Fitting a nanobody to a methionine-rich surface of an EthD domain protein

A surface rich in methionine poses an awkward chemical problem. Its side chains are greasy and flexible, offering plenty to bury but little fixed shape, while the backbone groups among them need precisely placed hydrogen-bond partners. The site considered here, on an EthD domain-containing protein from Sphingomonadaceae, is of this kind. The structures are models, and every effect on binding comes from calculation, not measurement.

Target sequence: MILALNGPTQGDAAEAAFNRWYDETHLPELRAVEGIVSARRFRTLHGNTPYPYFAAYEVETDDLDAFMKTMMTSMGPFPPEFDKANSGNIVAMEITPD

Starting nanobody: QVQLQESGGGLVQAGGSLRLSCAASGRTDRIFAEGWFRQAPGKEREFVAAVLVILGTKYNADSVKGRFTISRDNAKNTVSLQMNSLKPEDTAVYYCAANKFLFGFESNLDYWGQGTQVTVSS

Modelled complex:
């Protein structure tokens, strides 16, 4: 599981451009990565963190190092509407029993 | 903010070795990946190697594969580049770099050091 916590720079035009890029470019690029089994975006309705959006990527892999290397070497530069200063990532393993 | 400071550069003869180090300070809990880039005179800056801070996944540029090894000491908050079998074409300013993103390390760098000169004489 990967959680990507993020948001746009200030302004309605920046938010619109951020969401278009995310939905039309970023999600398709992530869905093409081997091991990504789902990619979903969420708008924060309430939280005590500064992130107005996040994405959740389900990952299934038998070689975590190879998958992480692909993630590090994939994706082009993020657009100027992506607020790099206010972003976070979580990489986590599921611990729920079967 | 994160500050990065390189050390260990210098003059070495071809076939020799150097070890570069990069100390990170400030809000280092937000760094996801660290790595090294280099820039020779008259050339564009090029990627050398990267490592994930916690998971330890790493990769190198093809031009240095088998010769350079990136490593990280999490207790000391330092990343190192062991450079073996050095060639004159490895002569460059070497920059430590870091980002807060998992994705596209080579394209999405947030923090840079000031650089350290490595000169390899024939």
């Amino acid at each position: 599981m990967i959680l990507a916590l993020n948001g746009p720079t200030q302004g309605d035009a920046a938010e619109a451009a951020f969401n278009r890029w995310y939905d039309e470019t970023h999600l398709p690029e992530l869905r093409a990565v081997e091991g990504i089994v789902s990619a979903r975006r969420f708008r924060t309705l309430h939280g005590n963190t500064p992130y107005p959006y996040f994405a959740a990527y389900e990952v299934e892999t038998d070689d975590l190092d190879a998958f992480m290397k692909t993630m590090m070497t994939s994706m082009g530069p993020f657009p100027p509407e992506f607020d790099k200063a206010n972003s976070g990532n979580i990489v986590a393993m599921e611990i729920t029993p079967d | 903010q994160v500050q990065l400071q390189e050390s260990g550069g210098g003059l070495v003869q071809a076939g020799g070795s150097l070890r570069l180090s990069c100390a990170a300070s400030g809000r280092t809990d937000r760094i996801f990946a660290e790595g090294w880039f280099r820039q020779a005179p008259g050339k564009e800056r090029e990627f050398v190697a990267a490592v994930l801070v916690i998971l330890g996944t790493k990769y190198n540029a093809d031009s240095v594969k088998g010769r350079f090894t990136i490593s990280r000491d999490n207790a000391k908050n330092t990343v190192s580049l062991q450079m073996n079998s050095l060639k004159p074409e490895d002569t460059a300013v070497y920059y430590c770099a870091a980002n807060k993103f998992l994705f596209g390390f080579e394209s999405n760098l947030d923090y840079w050091g000031q650089g350290t000169q490595v000169t390899v004489s024939s």

Residues are numbered sequentially along each chain, not by an antibody scheme. At the start, the binder's CDR2 lies against the target helix bearing Asp65, Met68 and Met72, while CDR3 follows the adjoining loop toward Lys84. Each round alters the running best, the strongest predicted binder so far, and is compared with it. Changes are always in the binder, and the residues they touch are the target's.

The first round is Phe101Asn, replacing a ring that rests on target Phe78, Phe82 and Lys84. Computed binding hardly moves, and the change is dropped. Asparagine keeps only Phe78, but binder Leu102 gains a backbone hydrogen bond to target Asn89, which may offset the lost packing.

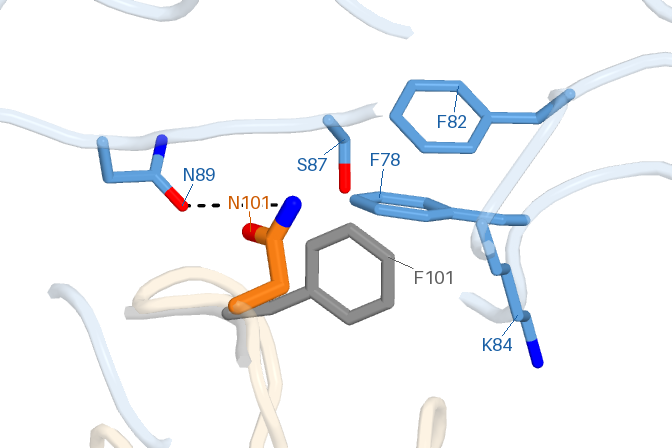
Phe101Asn near target Phe78, Phe82 and Lys84, with the old side chain gray, the new one orange and target residues blue. These views use one predicted model apiece and draw its polar contacts as dashes; only those that persist from model to model count as bonds in the text.

Next comes Arg30Lys/Ser107Ala. Arg30 only grazes target Tyr51 and Ser87, while Ser107 lies against Gly76 and Pro77. The modelled interface is about as good as before, so the running best stands. Lysine finds no lasting partner and alanine keeps serine's contacts, suggesting that the hydroxyl is dispensable.

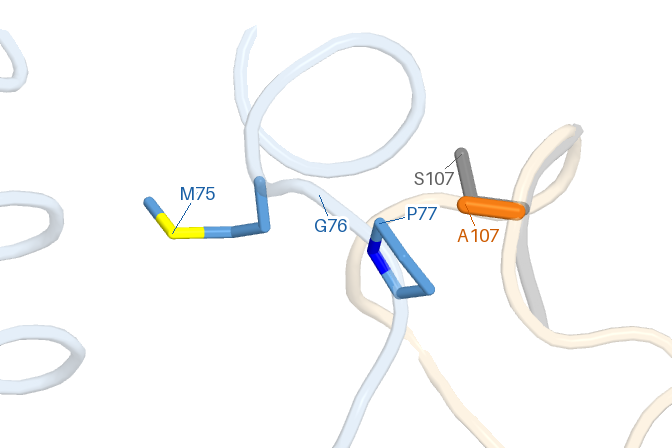
Ser107Ala beside target Met75, Gly76 and Pro77.

Thr57Asn/Leu102Ile/Ser107Arg alters both loops. Thr57 hydrogen-bonds to target Asp65 and touches Met68, Lys69 and Met72; Leu102 meets Ile2, Met68 and Met71; Ser107 sits by Gly76 and Pro77. The combination is predicted to weaken binding and is discarded. No reliable pose emerges, so the cause cannot be traced.

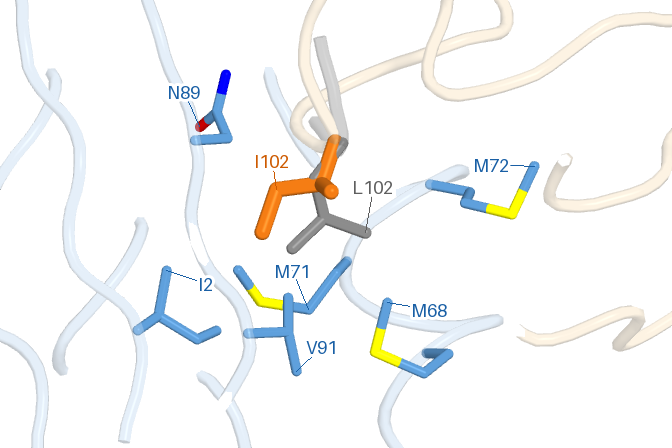
Leu102Ile among target Ile2, Met68 and Met71.

In Phe101Pro/Asn108Ser, the ring against target Phe78, Phe82 and Lys84 is replaced along with an asparagine that hydrogen-bonds to the backbone of Gly76 and Phe78. Computed binding goes down sharply, and neither change is kept. The pose is again uncertain. Proline may distort the loop, or serine may be too short for those bonds.

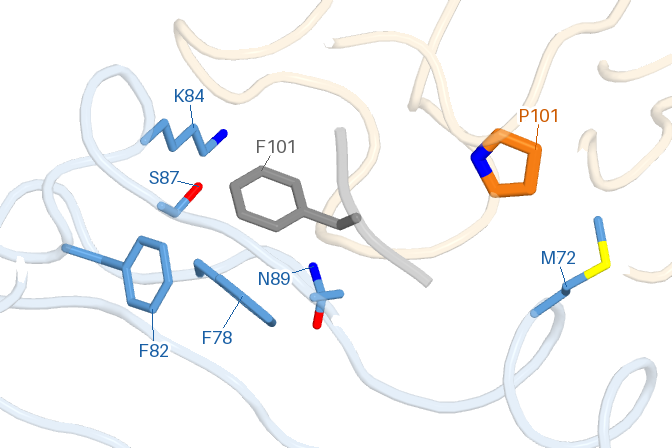
Phe101Pro, overlaid on the earlier design's pose, near target Phe78, Phe82 and Lys84.

Leu102Pro/Leu109Val exchanges the leucine touching target Ile2, Met68 and Met71, and another with no stable contact. The modelled interface improves, making this the running best. Pro102 lies against the target strand at Asn89 and Val91, Val109 stays clear, and binder Asp110 forms a salt bridge with target Lys84. Although binder Phe32 and Phe103 lose some packing, proline may steady the loop in a useful shape. Its share cannot be separated from valine's.

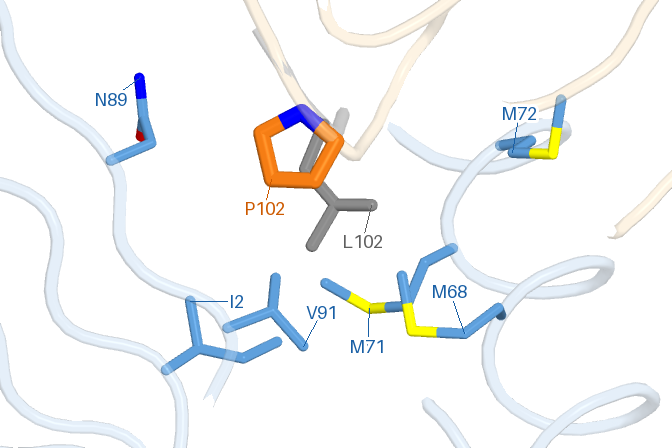
Leu102Pro with target Met68, Met71, Asn89 and Val91.

Phe32Leu replaces a CDR1 ring that leans on target Asn89. Computed binding goes down, so phenylalanine stays. Leucine scarcely reaches Asn89, binder Pro102 loses target Val91, and binder Phe103 shifts to other partners. The ring probably helps support CDR3.

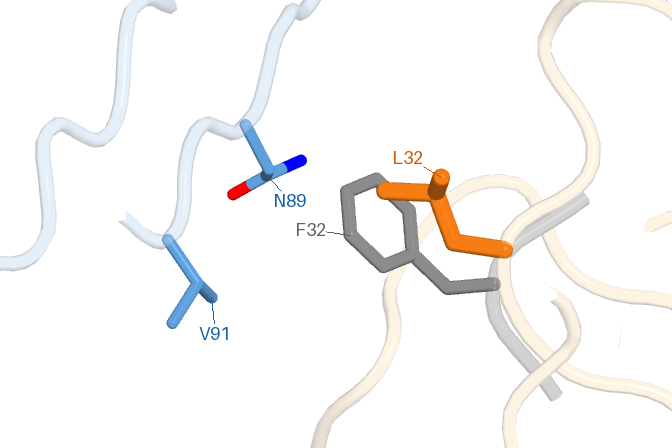
Phe32Leu beside target Asn89 and Val91.

Ala33Val/Leu52Met/Asn99Ser follows. Ala33 just brushes target Met72, Leu52 touches Met68 and Met72, and Asn99 has no regular partner. Together the changes are predicted to strengthen binding, and all are carried forward. Val33 now presses on Met72, Met52 retains both methionines, and Ser99 remains free, while binder Tyr59 loses Met72. A snugger nonpolar fit around that methionine is a plausible reason, though no change is tested alone.

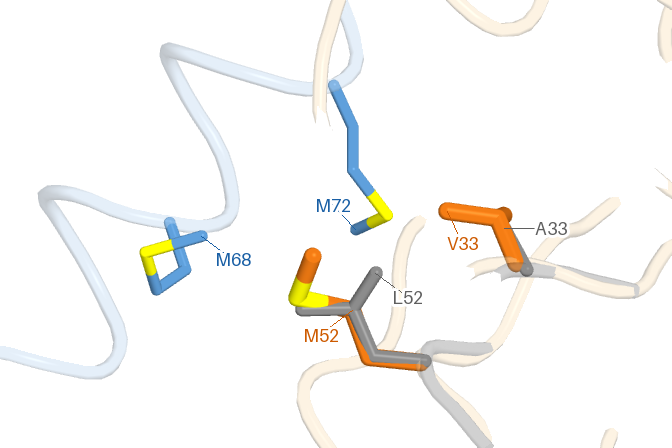
Leu52Met and Ala33Val around target Met68 and Met72.

Pro102Val/Gly104Glu acts on the proline beside target Asn89 and Val91 and on a glycine whose backbone bonds to those of Met71 and Met72. The modelled interface deteriorates badly, and the pair is rejected. Glu104 keeps those bonds and adds contacts from Thr73 to Met75, but Val102 makes only glancing contact. Binder Lys100 and Asn108 also lose hydrogen bonds, suggesting that the loop sits less well as a whole.

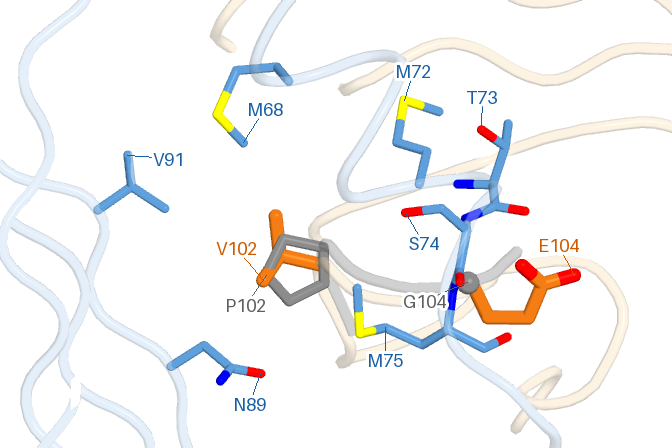
Gly104Glu and Pro102Val near target Met72, Ser74, Met75 and Asn89.

The next round is Lys58Thr/Lys100Ser/Ser107Asp. Lys58 skims target Lys69 and Met72. Lys100 bonds to the backbone of Lys84 and, through its own backbone, to Asn89. Ser107, besides touching Gly76 and Pro77, now bonds to the Met75 backbone. Computed binding stays level, and the running best is unchanged. The Lys84 and Met75 bonds vanish, apparently cheaply, while the Asn89 bond survives.

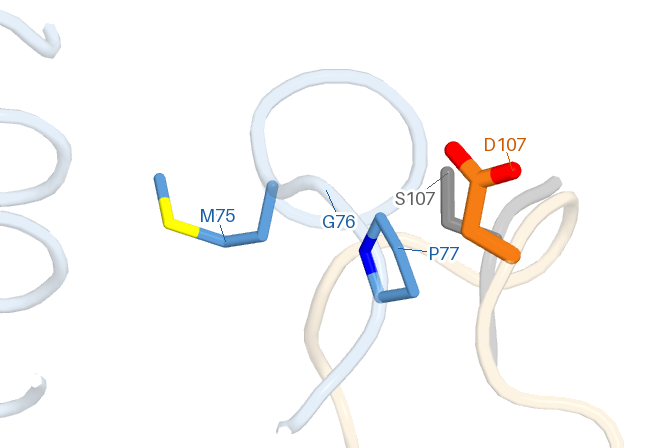
Ser107Asp next to target Met75, Gly76 and Pro77.

Lys58Gly/Tyr59Asp/Gly104Leu removes the marginal lysine, a tyrosine resting on target Lys69 and Thr73, and the glycine bonded to Met71 and Met72. This is predicted to weaken binding greatly and goes no further. Without a dependable pose, lost aromatic packing and crowding at position 104 are only guesses.

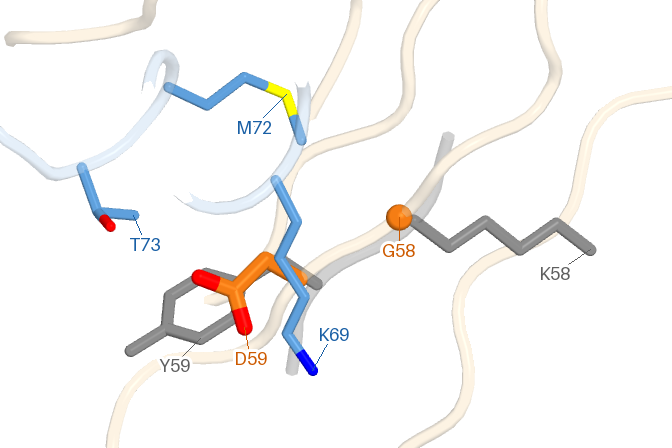
Tyr59Asp and Lys58Gly by target Lys69, Met72 and Thr73.

Lys100Leu changes only the residue bonded to target Lys84 and Asn89. The modelled interface neither gains nor loses appreciably, and lysine is retained. Like serine, leucine preserves just the Asn89 bond, implying that the backbone matters more here than the charge.

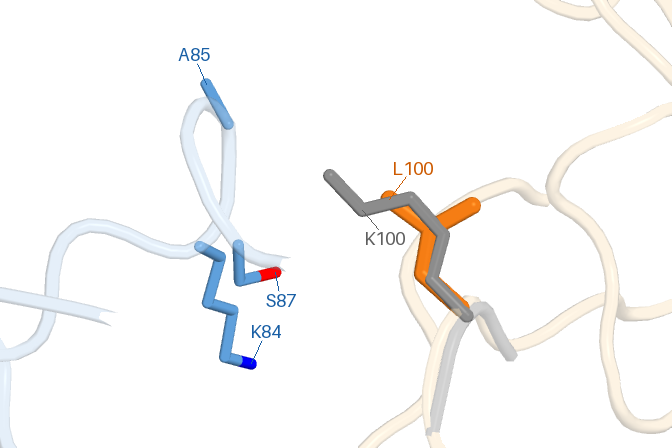
Lys100Leu near target Lys84, Ala85 and Ser87.

Phe32His/Ser107Asp revisits the ring on target Asn89 and the serine beside Met75, Gly76 and Pro77. Computed binding goes down steeply, and both changes are dropped. His32 hydrogen-bonds to the Asn89 backbone, while binder Lys100 loses its bond to that residue; Asp107 keeps its packing. Since Asp107 was tolerated in an earlier combination, histidine is the likelier cause.

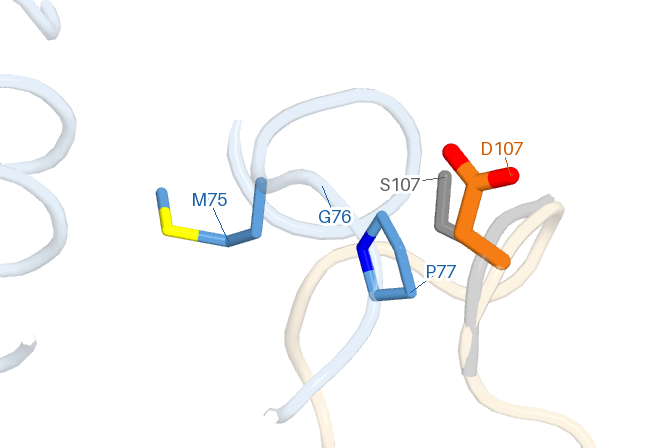
Ser107Asp against target Gly76 and Pro77.

Phe103Met swaps a ring lodged among target His26, Met71, Met75 and Phe78. The change is predicted to strengthen binding and joins the running best. Methionine keeps Met71 and Met75 and reaches Leu30, giving up His26 and Phe78. A flexible chain probably fits this greasy pocket more easily than a rigid ring.

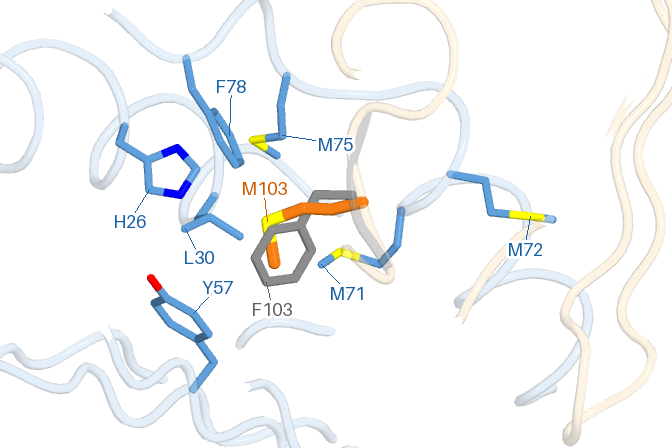
Phe103Met among target His26, Leu30, Met71, Met75 and Phe78.

Phe101Met/Phe105Met makes that substitution elsewhere. Phe101 covers target Phe78, Phe82, Lys84 and Ser87, and Phe105 shares a backbone hydrogen bond with Met72. The modelled interface deteriorates markedly, so both rings remain. Met101 keeps most of its partners, but Met105 loses the bond and lies on Gly76 and Pro77. Because position 101 earlier accepted asparagine, suspicion falls mainly on 105.

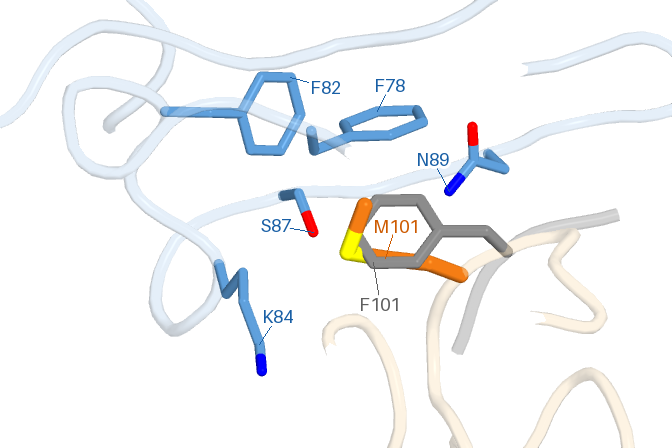
Phe101Met facing target Phe78, Phe82, Lys84 and Ser87.

In Tyr59Met/Phe105Asn/Asp110Thr, the old residues respectively touch target Thr73, bond to Met72 and graze Lys84. Computed binding goes down a long way, and the variant is set aside. Met59 adds Met72 and Thr110 has no partner. Asn105 meets Pro77 without the Met72 bond, and binder Val33 and Thr57 lose packing. The recurring loss suggests, without proving, that the ring at 105 positions its backbone.

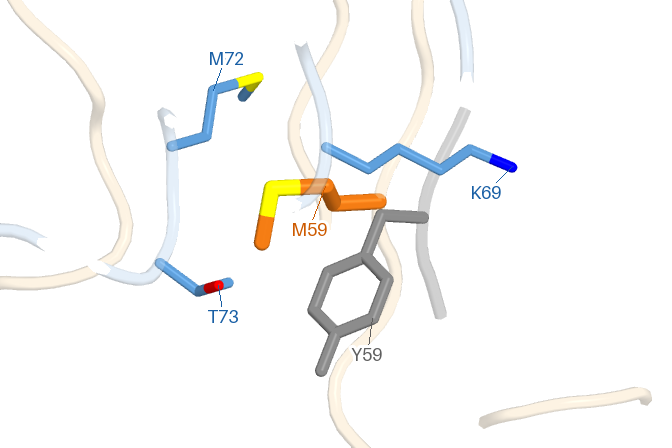
Tyr59Met alongside target Lys69, Met72 and Thr73.

Leu55Gln puts an amide where leucine touches target Met68. It is predicted to weaken binding and is not adopted. Glutamine hydrogen-bonds to Asp65, but that bond seems a poor exchange for covering the methionine.

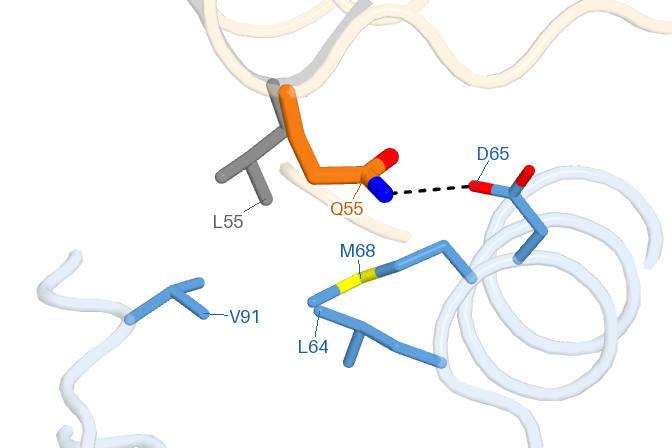
Leu55Gln near target Asp65 and Met68.

Lys100Phe/Pro102Tyr replaces the lysine bonded to target Lys84 and Asn89 and the proline on Asn89 and Val91. The modelled interface deteriorates, leaving the running best in place. Tyr102 reaches Ile2, Met68 and Met71 and bonds to the Met72 backbone, but Phe100 loses the Asn89 bond that serine and leucine preserved. The added bulk may displace the loop from the target strand.

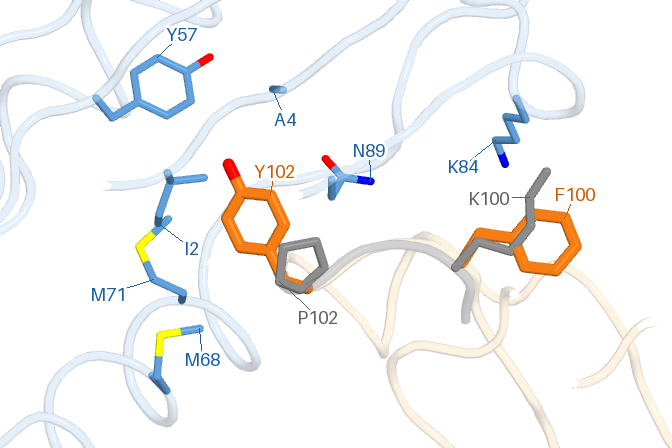
Pro102Tyr and Lys100Phe with target Ile2, Met68, Met71, Lys84 and Asn89.

Ser107Ile enlarges the residue against target Gly76 and Pro77. Computed binding goes down, and serine stays. Isoleucine touches the same partners, so contacts do not explain the decline; its branched bulk may fit awkwardly.

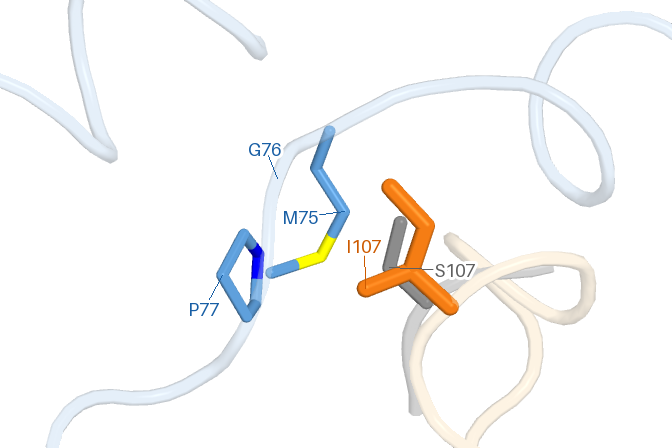
Ser107Ile beside target Gly76 and Pro77.

Glu106Gln neutralizes a residue that lightly touches target Met72 and Thr73. Predicted binding is essentially unchanged, and glutamate is kept. Glutamine is equally peripheral, so the charge appears unimportant.

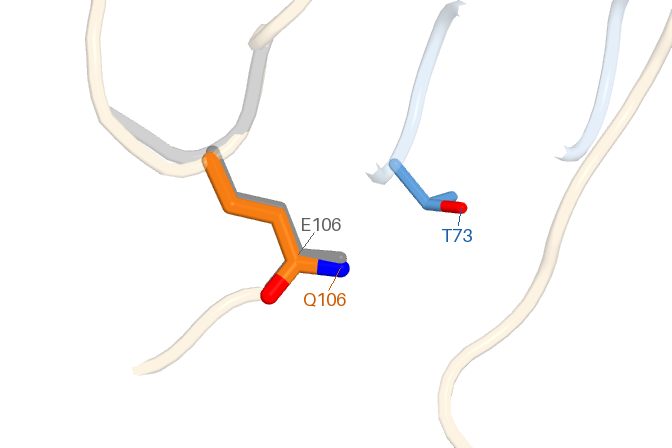
Glu106Gln near target Thr73.

The best design overall carries Ala33Val/Leu52Met/Asn99Ser/Leu102Pro/Phe103Met/Leu109Val. It has a confidently modelled interface and far stronger predicted binding than the starting nanobody.

Final sequence: QVQLQESGGGLVQAGGSLRLSCAASGRTDRIFVEGWFRQAPGKEREFVAAVMVILGTKYNADSVKGRFTISRDNAKNTVSLQMNSLKPEDTAVYYCAASKFPMGFESNVDYWGQGTQVTVSS

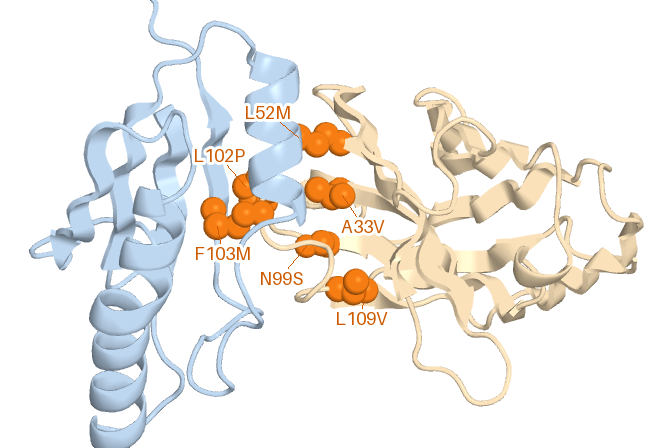
The final complex, with the target pale blue, the binder pale orange and side chains that differ from the start shown as orange spheres.

The predictions favor nonpolar cover for the target's methionines: binder Val33, Met52 and Leu55 around target Met68 and Met72, and a flexible Met103 among target Leu30, Met71 and Met75. They also favor phenylalanine at 32 and, with less certainty, proline at 102, both against target Asn89. Hydrogen bonds complete the interface, from binder Gly104 and Phe105 to the backbone around target Met72, from position 100 to Asn89, from Asn108 to Gly76 and Phe78, and from Thr57 to Asp65. Gly104, Phe105, Asn108 and Thr57 seem worth keeping, though each was changed only in combination.

Binder positions 100, 101 and 106 allow some latitude. The models argue against a polar residue at 55, a bulky one at 107, and new contacts gained at the cost of CDR3's backbone bonds. The salt bridge from binder Asp110 to target Lys84 is a poor guide, since it appears in variants whose computed binding rises, falls or stays level.